Designing a nanobody against UPF0125 protein SOFFGTOCOR_0301

A phenylalanine, the lone aromatic residue of the site, lies on a strand near a leucine-rich helix. The target is UPF0125 protein SOFFGTOCOR_0301 from Enterobacterales, or possibly one domain of it. All structures and outcomes here are computed, not measured.

Target: MLYMFNIKIAYAIPEKQFLLTINTAEGSTVKEAIIASGILLLRNEINLNINKVGIYNRLAKLTDILQDGDRVEIYRKLLFTPKDFFLKNLKKIKTMK

Starting nanobody: DVQLVESGGGLVQPGGSLRLSCAASGDISRIVITGWYRQAPGKQRELVATIQSSGSTNYADSVKGRFTISRDNAKNTVYLQMNSLRPEDTAVYYCNALKRQGEYTFYVYWGQGTLVTVSS

The predicted pose of the binder on its target:
Amino acid sequence: MLYMFNIKIAYAIPEKQFLLTINTAEGSTVKEAIIASGILLLRNEINLNINKVGIYNRLAKLTDILQDGDRVEIYRKLLFTPKDFFLKNLKKIKTMK
Amino acid sequence: DVQLVESGGGLVQPGGSLRLSCAASGDISRIVITGWYRQAPGKQRELVATIQSSGSTNYADSVKGRFTISRDNAKNTVYLQMNSLRPEDTAVYYCNALKRQGEYTFYVYWGQGTLVTVSS
């Protein structure tokens, strides 16, 4: 019998703090929980090859095994400067927050 | 709570078709995204298709042009029409649903899966 863990997936950008609650099987990885949560469909700017992830304010690997009650945080990309926001308003670009 | 029940799996020959159903029951009024995922033996679960409450759809590259996701609101059921099936489509297919709790908070529910086997 597989035990189900209660996991939270969080993603914060200016004025938007996403939090998804999901049940995952014991032994699930960080990556599996992020994919299963659907957050990537809600925020298509998230790219797990670029965005770093963490658990409890520390960096984590996508392959790390979750514990019950873990809160996985997807950190926004640190690719923007004030100049980049100006250029975004002039062109069609994806916002990374 | 939300309950999701998948059905429609089975054995089919390559090139054949199947339609999977994901019936939702319970407190379903705030479901915003329903999706189909699949998991082949020894592999991680992968996204197949999604449909948003708006009607917007998305597909994995491996199934584009062959699979179609749709929704019947009267039956609270989301379908996955699978055409031109290949042996590599063999998997347990799961549906999930994202239910909005607040502006940026969601609960995610999963069904128990239905097996699709594509082989001669």

Numbering is sequential along each chain rather than by antibody convention. Changes are always in the binder, and each design is compared with the working design, the best so far.

1. Problem: We put valine in place of Asn58, methionine in place of Tyr104 and histidine in place of Phe106. Asn58, in CDR2, grazes the target's Leu41. In CDR3, Tyr104 lies against the target's Lys16, Gln17 and Phe18, and Phe106 against its Phe18, Leu20 and Leu42; both pair with the target strand through backbone hydrogen bonds. Does the binder attach better? Solution: No, it is predicted to attach far less well, with no reliable pose. Polar histidine may suit that greasy patch poorly.

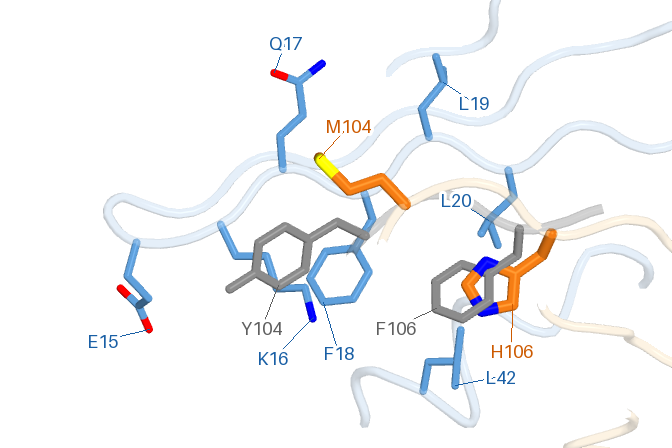
Histidine for Phe106 and methionine for Tyr104 near the target's Phe18, Leu20 and Leu42, with old side chains gray, new ones orange and target residues blue. These views use one predicted model apiece and draw its polar contacts as dashes; a bond that most other predictions lack is treated as absent in the text.

2. Problem: Take isoleucine in place of Leu98, phenylalanine in place of Tyr104 and isoleucine in place of Phe106. Leu98, in CDR3, touches the target's Gly38 and Leu42, while the aromatics share its Phe18. Should binding hold, rise or fall? Solution: It is expected to fall sharply, and the pose becomes uncertain. Every replacement is hydrophobic, so shape probably matters too.

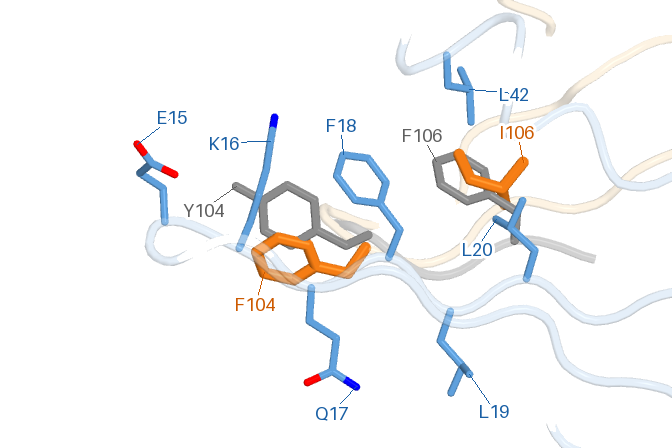
Isoleucine for Phe106 and phenylalanine for Tyr104, with the target's Lys16, Phe18 and Leu20.

3. Problem: Consider isoleucine in place of both Thr105, which brushes the target's Leu19, and Phe106, which covers its Leu20 and Leu42. True or false: this outperforms the working design. Solution: False, it is predicted to underperform badly, with no dependable complex. A branched side chain perhaps cannot cover what a flat ring does.

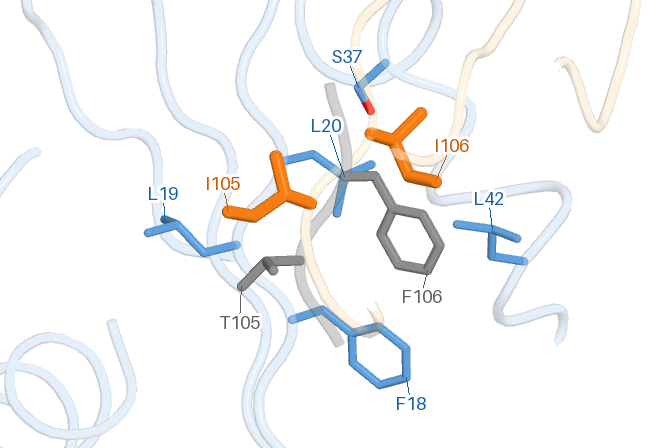
Isoleucine for Phe106 and Thr105, with the target's Phe18, Leu19, Leu20 and Leu42.

4. Problem: Now put phenylalanine in place of Tyr104, beside the target's Phe18, and tyrosine in place of Val108. This CDR3 valine bonds backbone to backbone with the target's Thr21 and contacts its Ile22 and Ser37. Is attachment better? Solution: No, it is modelled as far weaker, without a settled pose. A ring at 108 may crowd the space between the target's strand and helix.

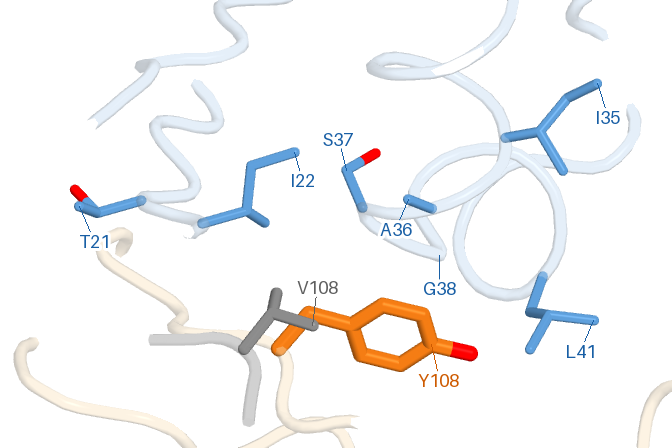
Tyrosine for Val108, with the target's Thr21, Ile22 and Ser37.

5. Problem: Try glutamate in place of Thr105, which skims the target's Leu19, and alanine in place of Val108, against its Ile22 and Ser37. Will binding be kept, gained or lost? Solution: A large gain is predicted, and this becomes the working design. Glu105 still only skims Leu19. Ala108 keeps the Thr21 backbone bond and Ser37 contact but leaves Ile22, and binder Tyr107 gains a hydrogen bond to the target's Asn23. Binder Ile33, Asn96 and Leu98 lose their links to the target's Leu42, Ala36 and Gly38, respectively. A smaller residue may let the strands settle together, though neither change is tested alone.

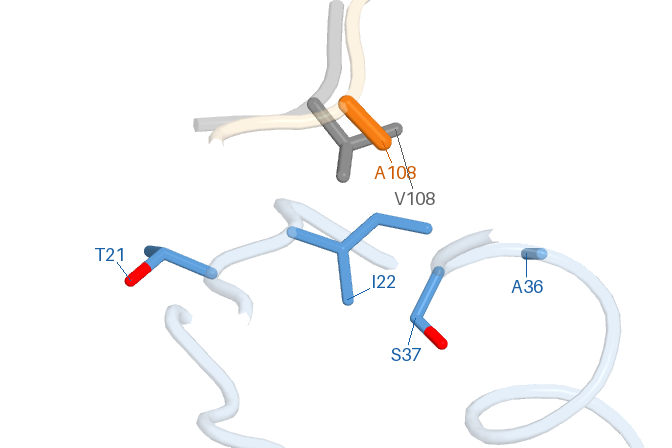
Alanine for Val108, with the target's Thr21, Ile22 and Ser37.

6. Problem: We put tyrosine in place of Phe106, on the target's hydrophobic patch, and threonine in place of Tyr107, which rests on its Thr21 and bonds to its Asn23. True or false: this beats the working design. Solution: False, it is computed to trail far behind, with no trustworthy pose. Both changes are chemically moderate, and the contacts do not explain so large a drop.

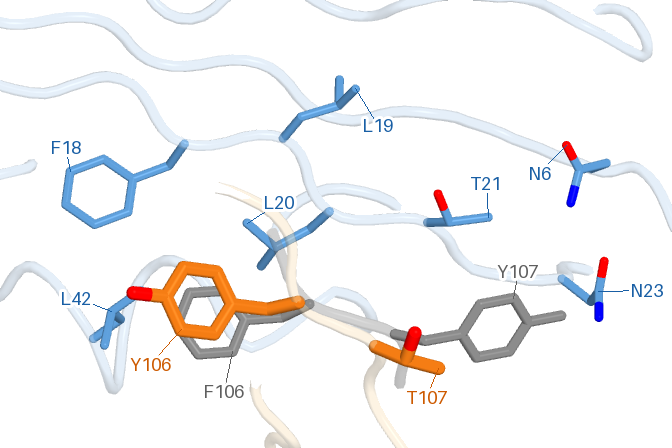
Tyrosine for Phe106 and threonine for Tyr107, with the target's Phe18, Thr21 and Asn23.

7. Problem: Take serine in place of Glu105, tyrosine in place of Phe106 and serine in place of Tyr107. The old residues run along the target's strand, touching Leu19, Leu20 and Thr21 in turn. Does the binder hold on better? Solution: No, its predicted hold is far poorer and its placement unclear. Serine favors strands only weakly and might loosen this segment.

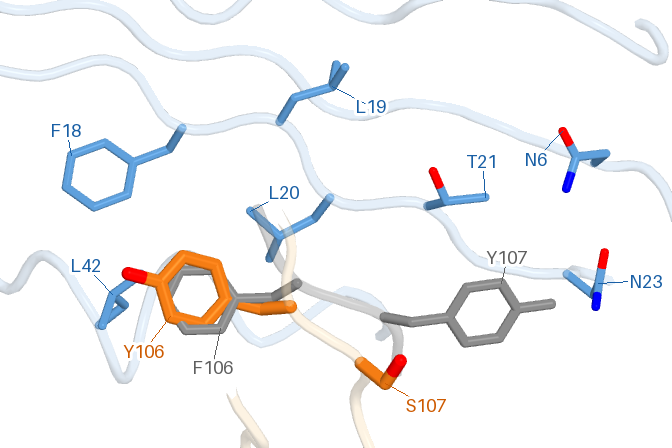
Tyrosine for Phe106 and serine for Tyr107, with the target's Leu20, Thr21 and Asn23.

8. Problem: Suppose we use aspartate in place of Phe106, against the target's Leu20 and Leu42, and phenylalanine in place of Ala108, against its Ser37. Should binding hold, rise or fall? Solution: A steep fall is expected, and no convincing pose emerges. Burying a charge among leucines is probably costly, as is forcing a ring into a small space.

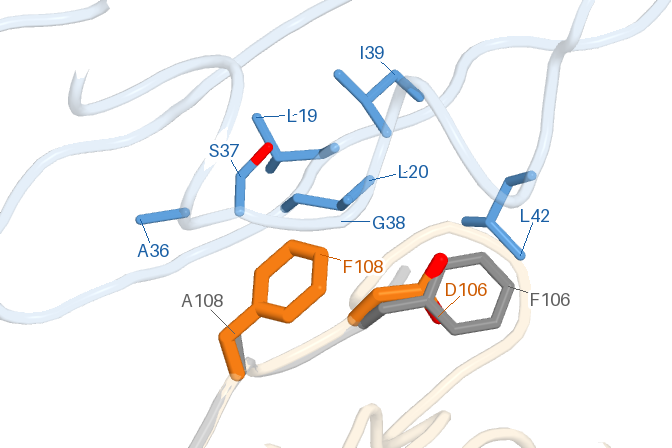
Aspartate for Phe106 and phenylalanine for Ala108, laid onto the earlier pose near the target's Leu20, Ser37 and Leu42.

9. Problem: Consider aspartate in place of Glu105, leucine in place of Phe106 and tryptophan in place of Ala108. The old residues meet the target's Leu19, hydrophobic patch and Ser37, respectively. True or false: this outperforms the working design. Solution: False, it is predicted to do far worse, with its position unresolved. Bulk at 108 is again suspect, as is losing the ring at 106.

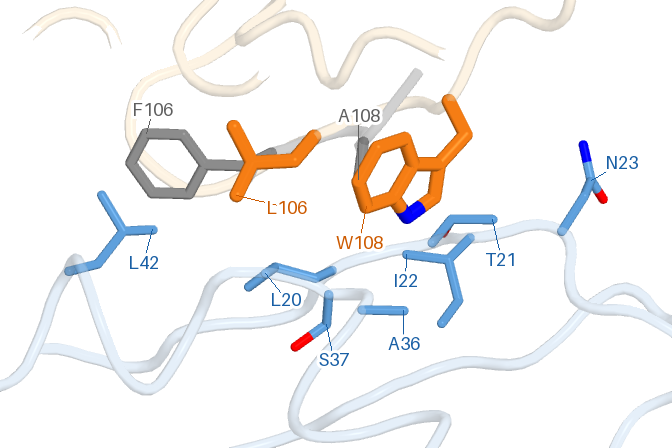
Leucine for Phe106 and tryptophan for Ala108, with the target's Leu20, Ile22 and Ser37.

10. Problem: Put proline in place of Leu98 and alanine in place of Phe106. Both old residues touch the target's Leu42. Is attachment better? Solution: No, it is modelled as much weaker, with no credible arrangement. Alanine likely leaves the patch uncovered, and proline may distort CDR3.

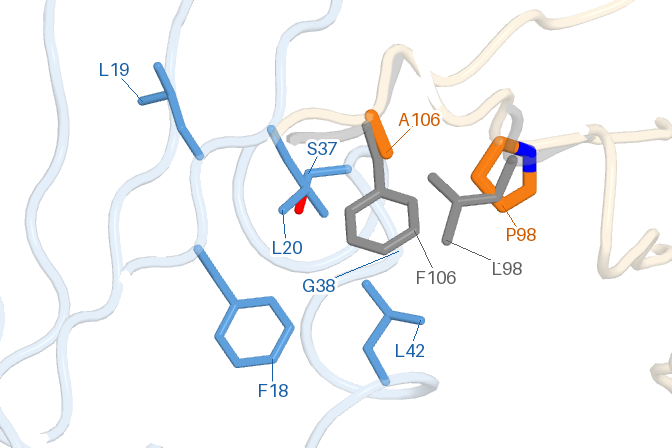
Alanine for Phe106 and proline for Leu98, laid onto the earlier pose near the target's Phe18, Gly38 and Leu42.

11. Problem: Try arginine in place of Gln52, a CDR2 residue with no steady contact, and tyrosine in place of Phe106, on the target's Phe18, Leu20 and Leu42. Will binding be kept, gained or lost? Solution: A gain is predicted, and both changes enter the working design. Arg52 hydrogen-bonds to the backbone of the target's Leu41, Tyr106 preserves the old ring's contacts, and binder Leu98 regains the target's Gly38. Since Tyr106 also appears in designs 6 and 7, arginine's long reach to the helix is a plausible but unproven cause.

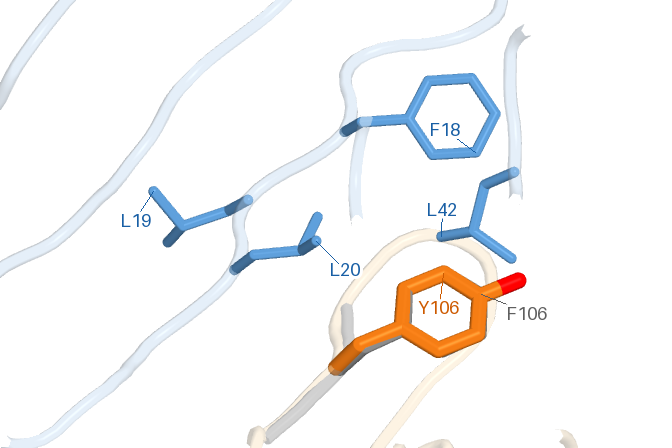
Tyrosine for Phe106, with the target's Phe18, Leu19, Leu20 and Leu42.

12. Problem: Take alanine in place of Gly102, a CDR3 residue with no lasting contact, and threonine in place of Tyr107, which meets the target's Thr21 and Asn23. True or false: this beats the working design. Solution: False, the two are predicted roughly to tie, so neither change is kept. Ala102 makes no steady contact, and Thr107 retains Thr21 without the Asn23 bond. That bond seems dispensable here, and the contrast with design 6 suggests that context matters.

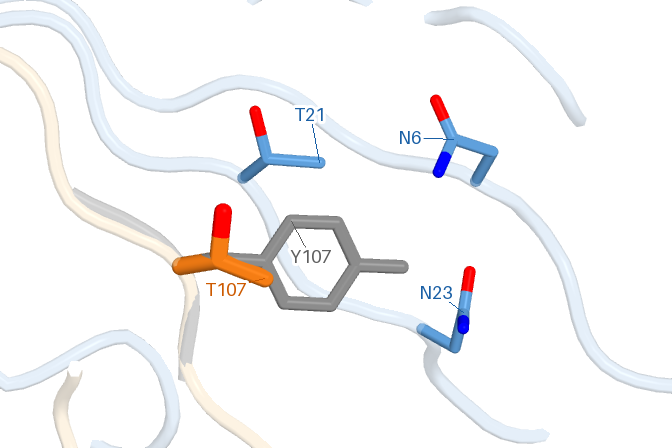
Threonine for Tyr107, with the target's Asn6, Thr21 and Asn23.

13. Problem: We put valine in place of Thr50, threonine in place of Leu98 and phenylalanine in place of Tyr104. Thr50, in CDR2, touches the target's Leu41, Leu98 its Gly38 and Leu42, and Tyr104 its Lys16 and Phe18. Does the binder attach better? Solution: No, predicted attachment is far worse and the pose is in doubt. Threonine may cover the helix poorly, or the hydroxyl at 104 may matter.

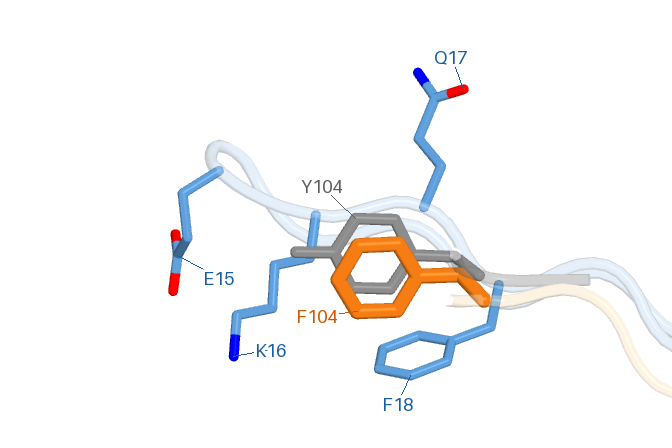
Phenylalanine for Tyr104, with the target's Glu15, Lys16, Gln17 and Phe18.

14. Problem: Consider valine in place of Arg52, isoleucine in place of Tyr106 and glutamine in place of Tyr107. The old residues engage the target's Leu41 backbone, its hydrophobic patch, and its Thr21 and Asn23, respectively. Should binding hold, rise or fall? Solution: It is expected to fall heavily, with no firm pose. Valine cannot supply arginine's side-chain hydrogen bond, and the ring at 106 is probably missed.

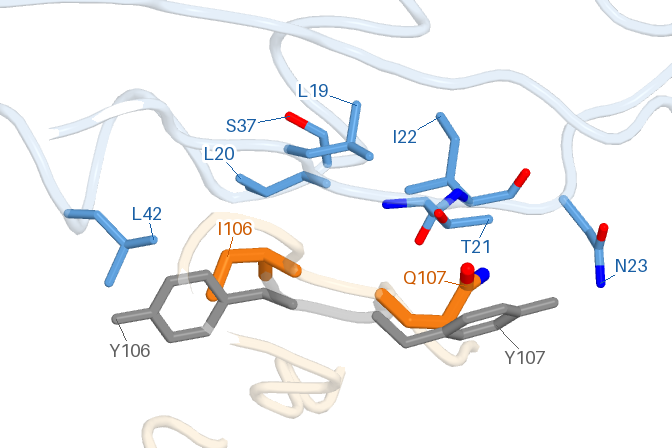
Isoleucine for Tyr106 and glutamine for Tyr107, laid onto the earlier pose near the target's Leu20, Thr21 and Asn23.

15. Problem: Try leucine in place of Thr57, lysine in place of Asn58 and threonine in place of Tyr107. The first two, in CDR2, have no steady contact, while Tyr107 meets the target's Thr21 and Asn23. True or false: this outperforms the working design. Solution: True, it is predicted to do better, and all three changes carry forward. Thr107 keeps only Thr21, and Leu57 and Lys58 make no steady contact. The tie in design 12 hints at an indirect CDR2 effect, but the contacts do not explain the gain.

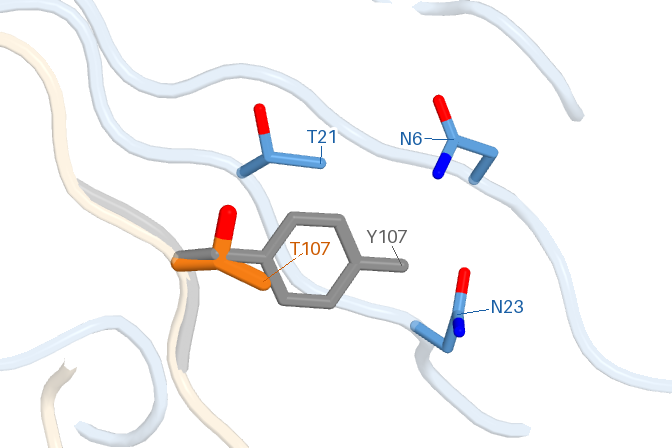
Threonine for Tyr107, with the target's Asn6, Thr21 and Asn23.

16. Problem: Put asparagine in place of Thr50, aspartate in place of Glu105 and alanine in place of Tyr106. The old residues touch the target's Leu41, the edge of its Leu19 and its hydrophobic patch, respectively. Is attachment better? Solution: No, it is computed to be far weaker, with no reliable pose. Stripping the ring from 106 is a likely contributor.

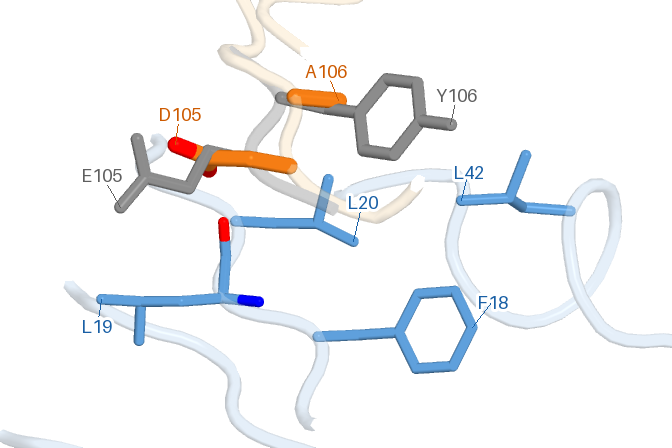
Alanine for Tyr106 and aspartate for Glu105, with the target's Phe18, Leu19, Leu20 and Leu42.

The overall best is design 15, with a confidently modelled interface and far better predicted binding than the start. It carries Arg52, Leu57, Lys58, Glu105, Tyr106, Thr107 and Ala108.

Final nanobody: DVQLVESGGGLVQPGGSLRLSCAASGDISRIVITGWYRQAPGKQRELVATIRSSGSLKYADSVKGRFTISRDNAKNTVYLQMNSLRPEDTAVYYCNALKRQGEYEYTAYWGQGTLVTVSS

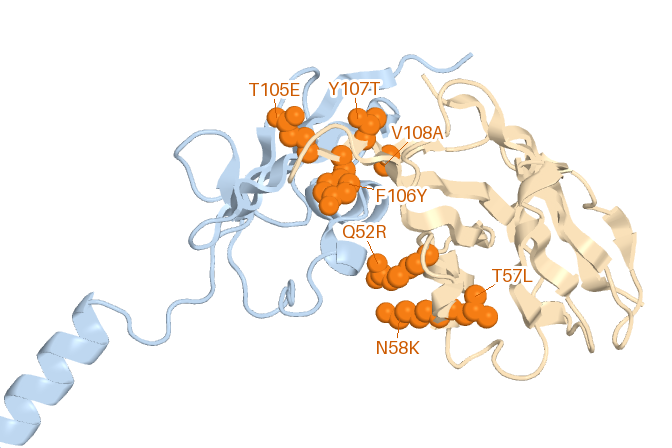
The whole final complex, with the target pale blue, the binder pale orange and side chains that differ from the start as orange spheres.

What does this target want? The predictions favor a CDR3 that pairs with the target's strand, using the backbone of binder positions 104, 106 and 108 to bond to its Leu19 and Thr21. They favor tyrosine at 104 against the target's Lys16 to Phe18, phenylalanine or tyrosine at 106 over its Phe18, Leu20 and Leu42, and a small residue at 108 beside its Ser37. Position 107 can take tyrosine or, in the later designs, threonine. Along the target's helices, they favor binder Ile33 and Thr50 against Leu41, Arg52 reaching that residue's backbone, Leu98 on Gly38 and Leu42, and Trp110 on Ala36.

Because changes always come in groups, individual blame is uncertain. Still, the predictions advise against replacing Tyr104 or Leu98, putting a bulky ring at 108, or giving 106 an aliphatic, charged or histidine side chain.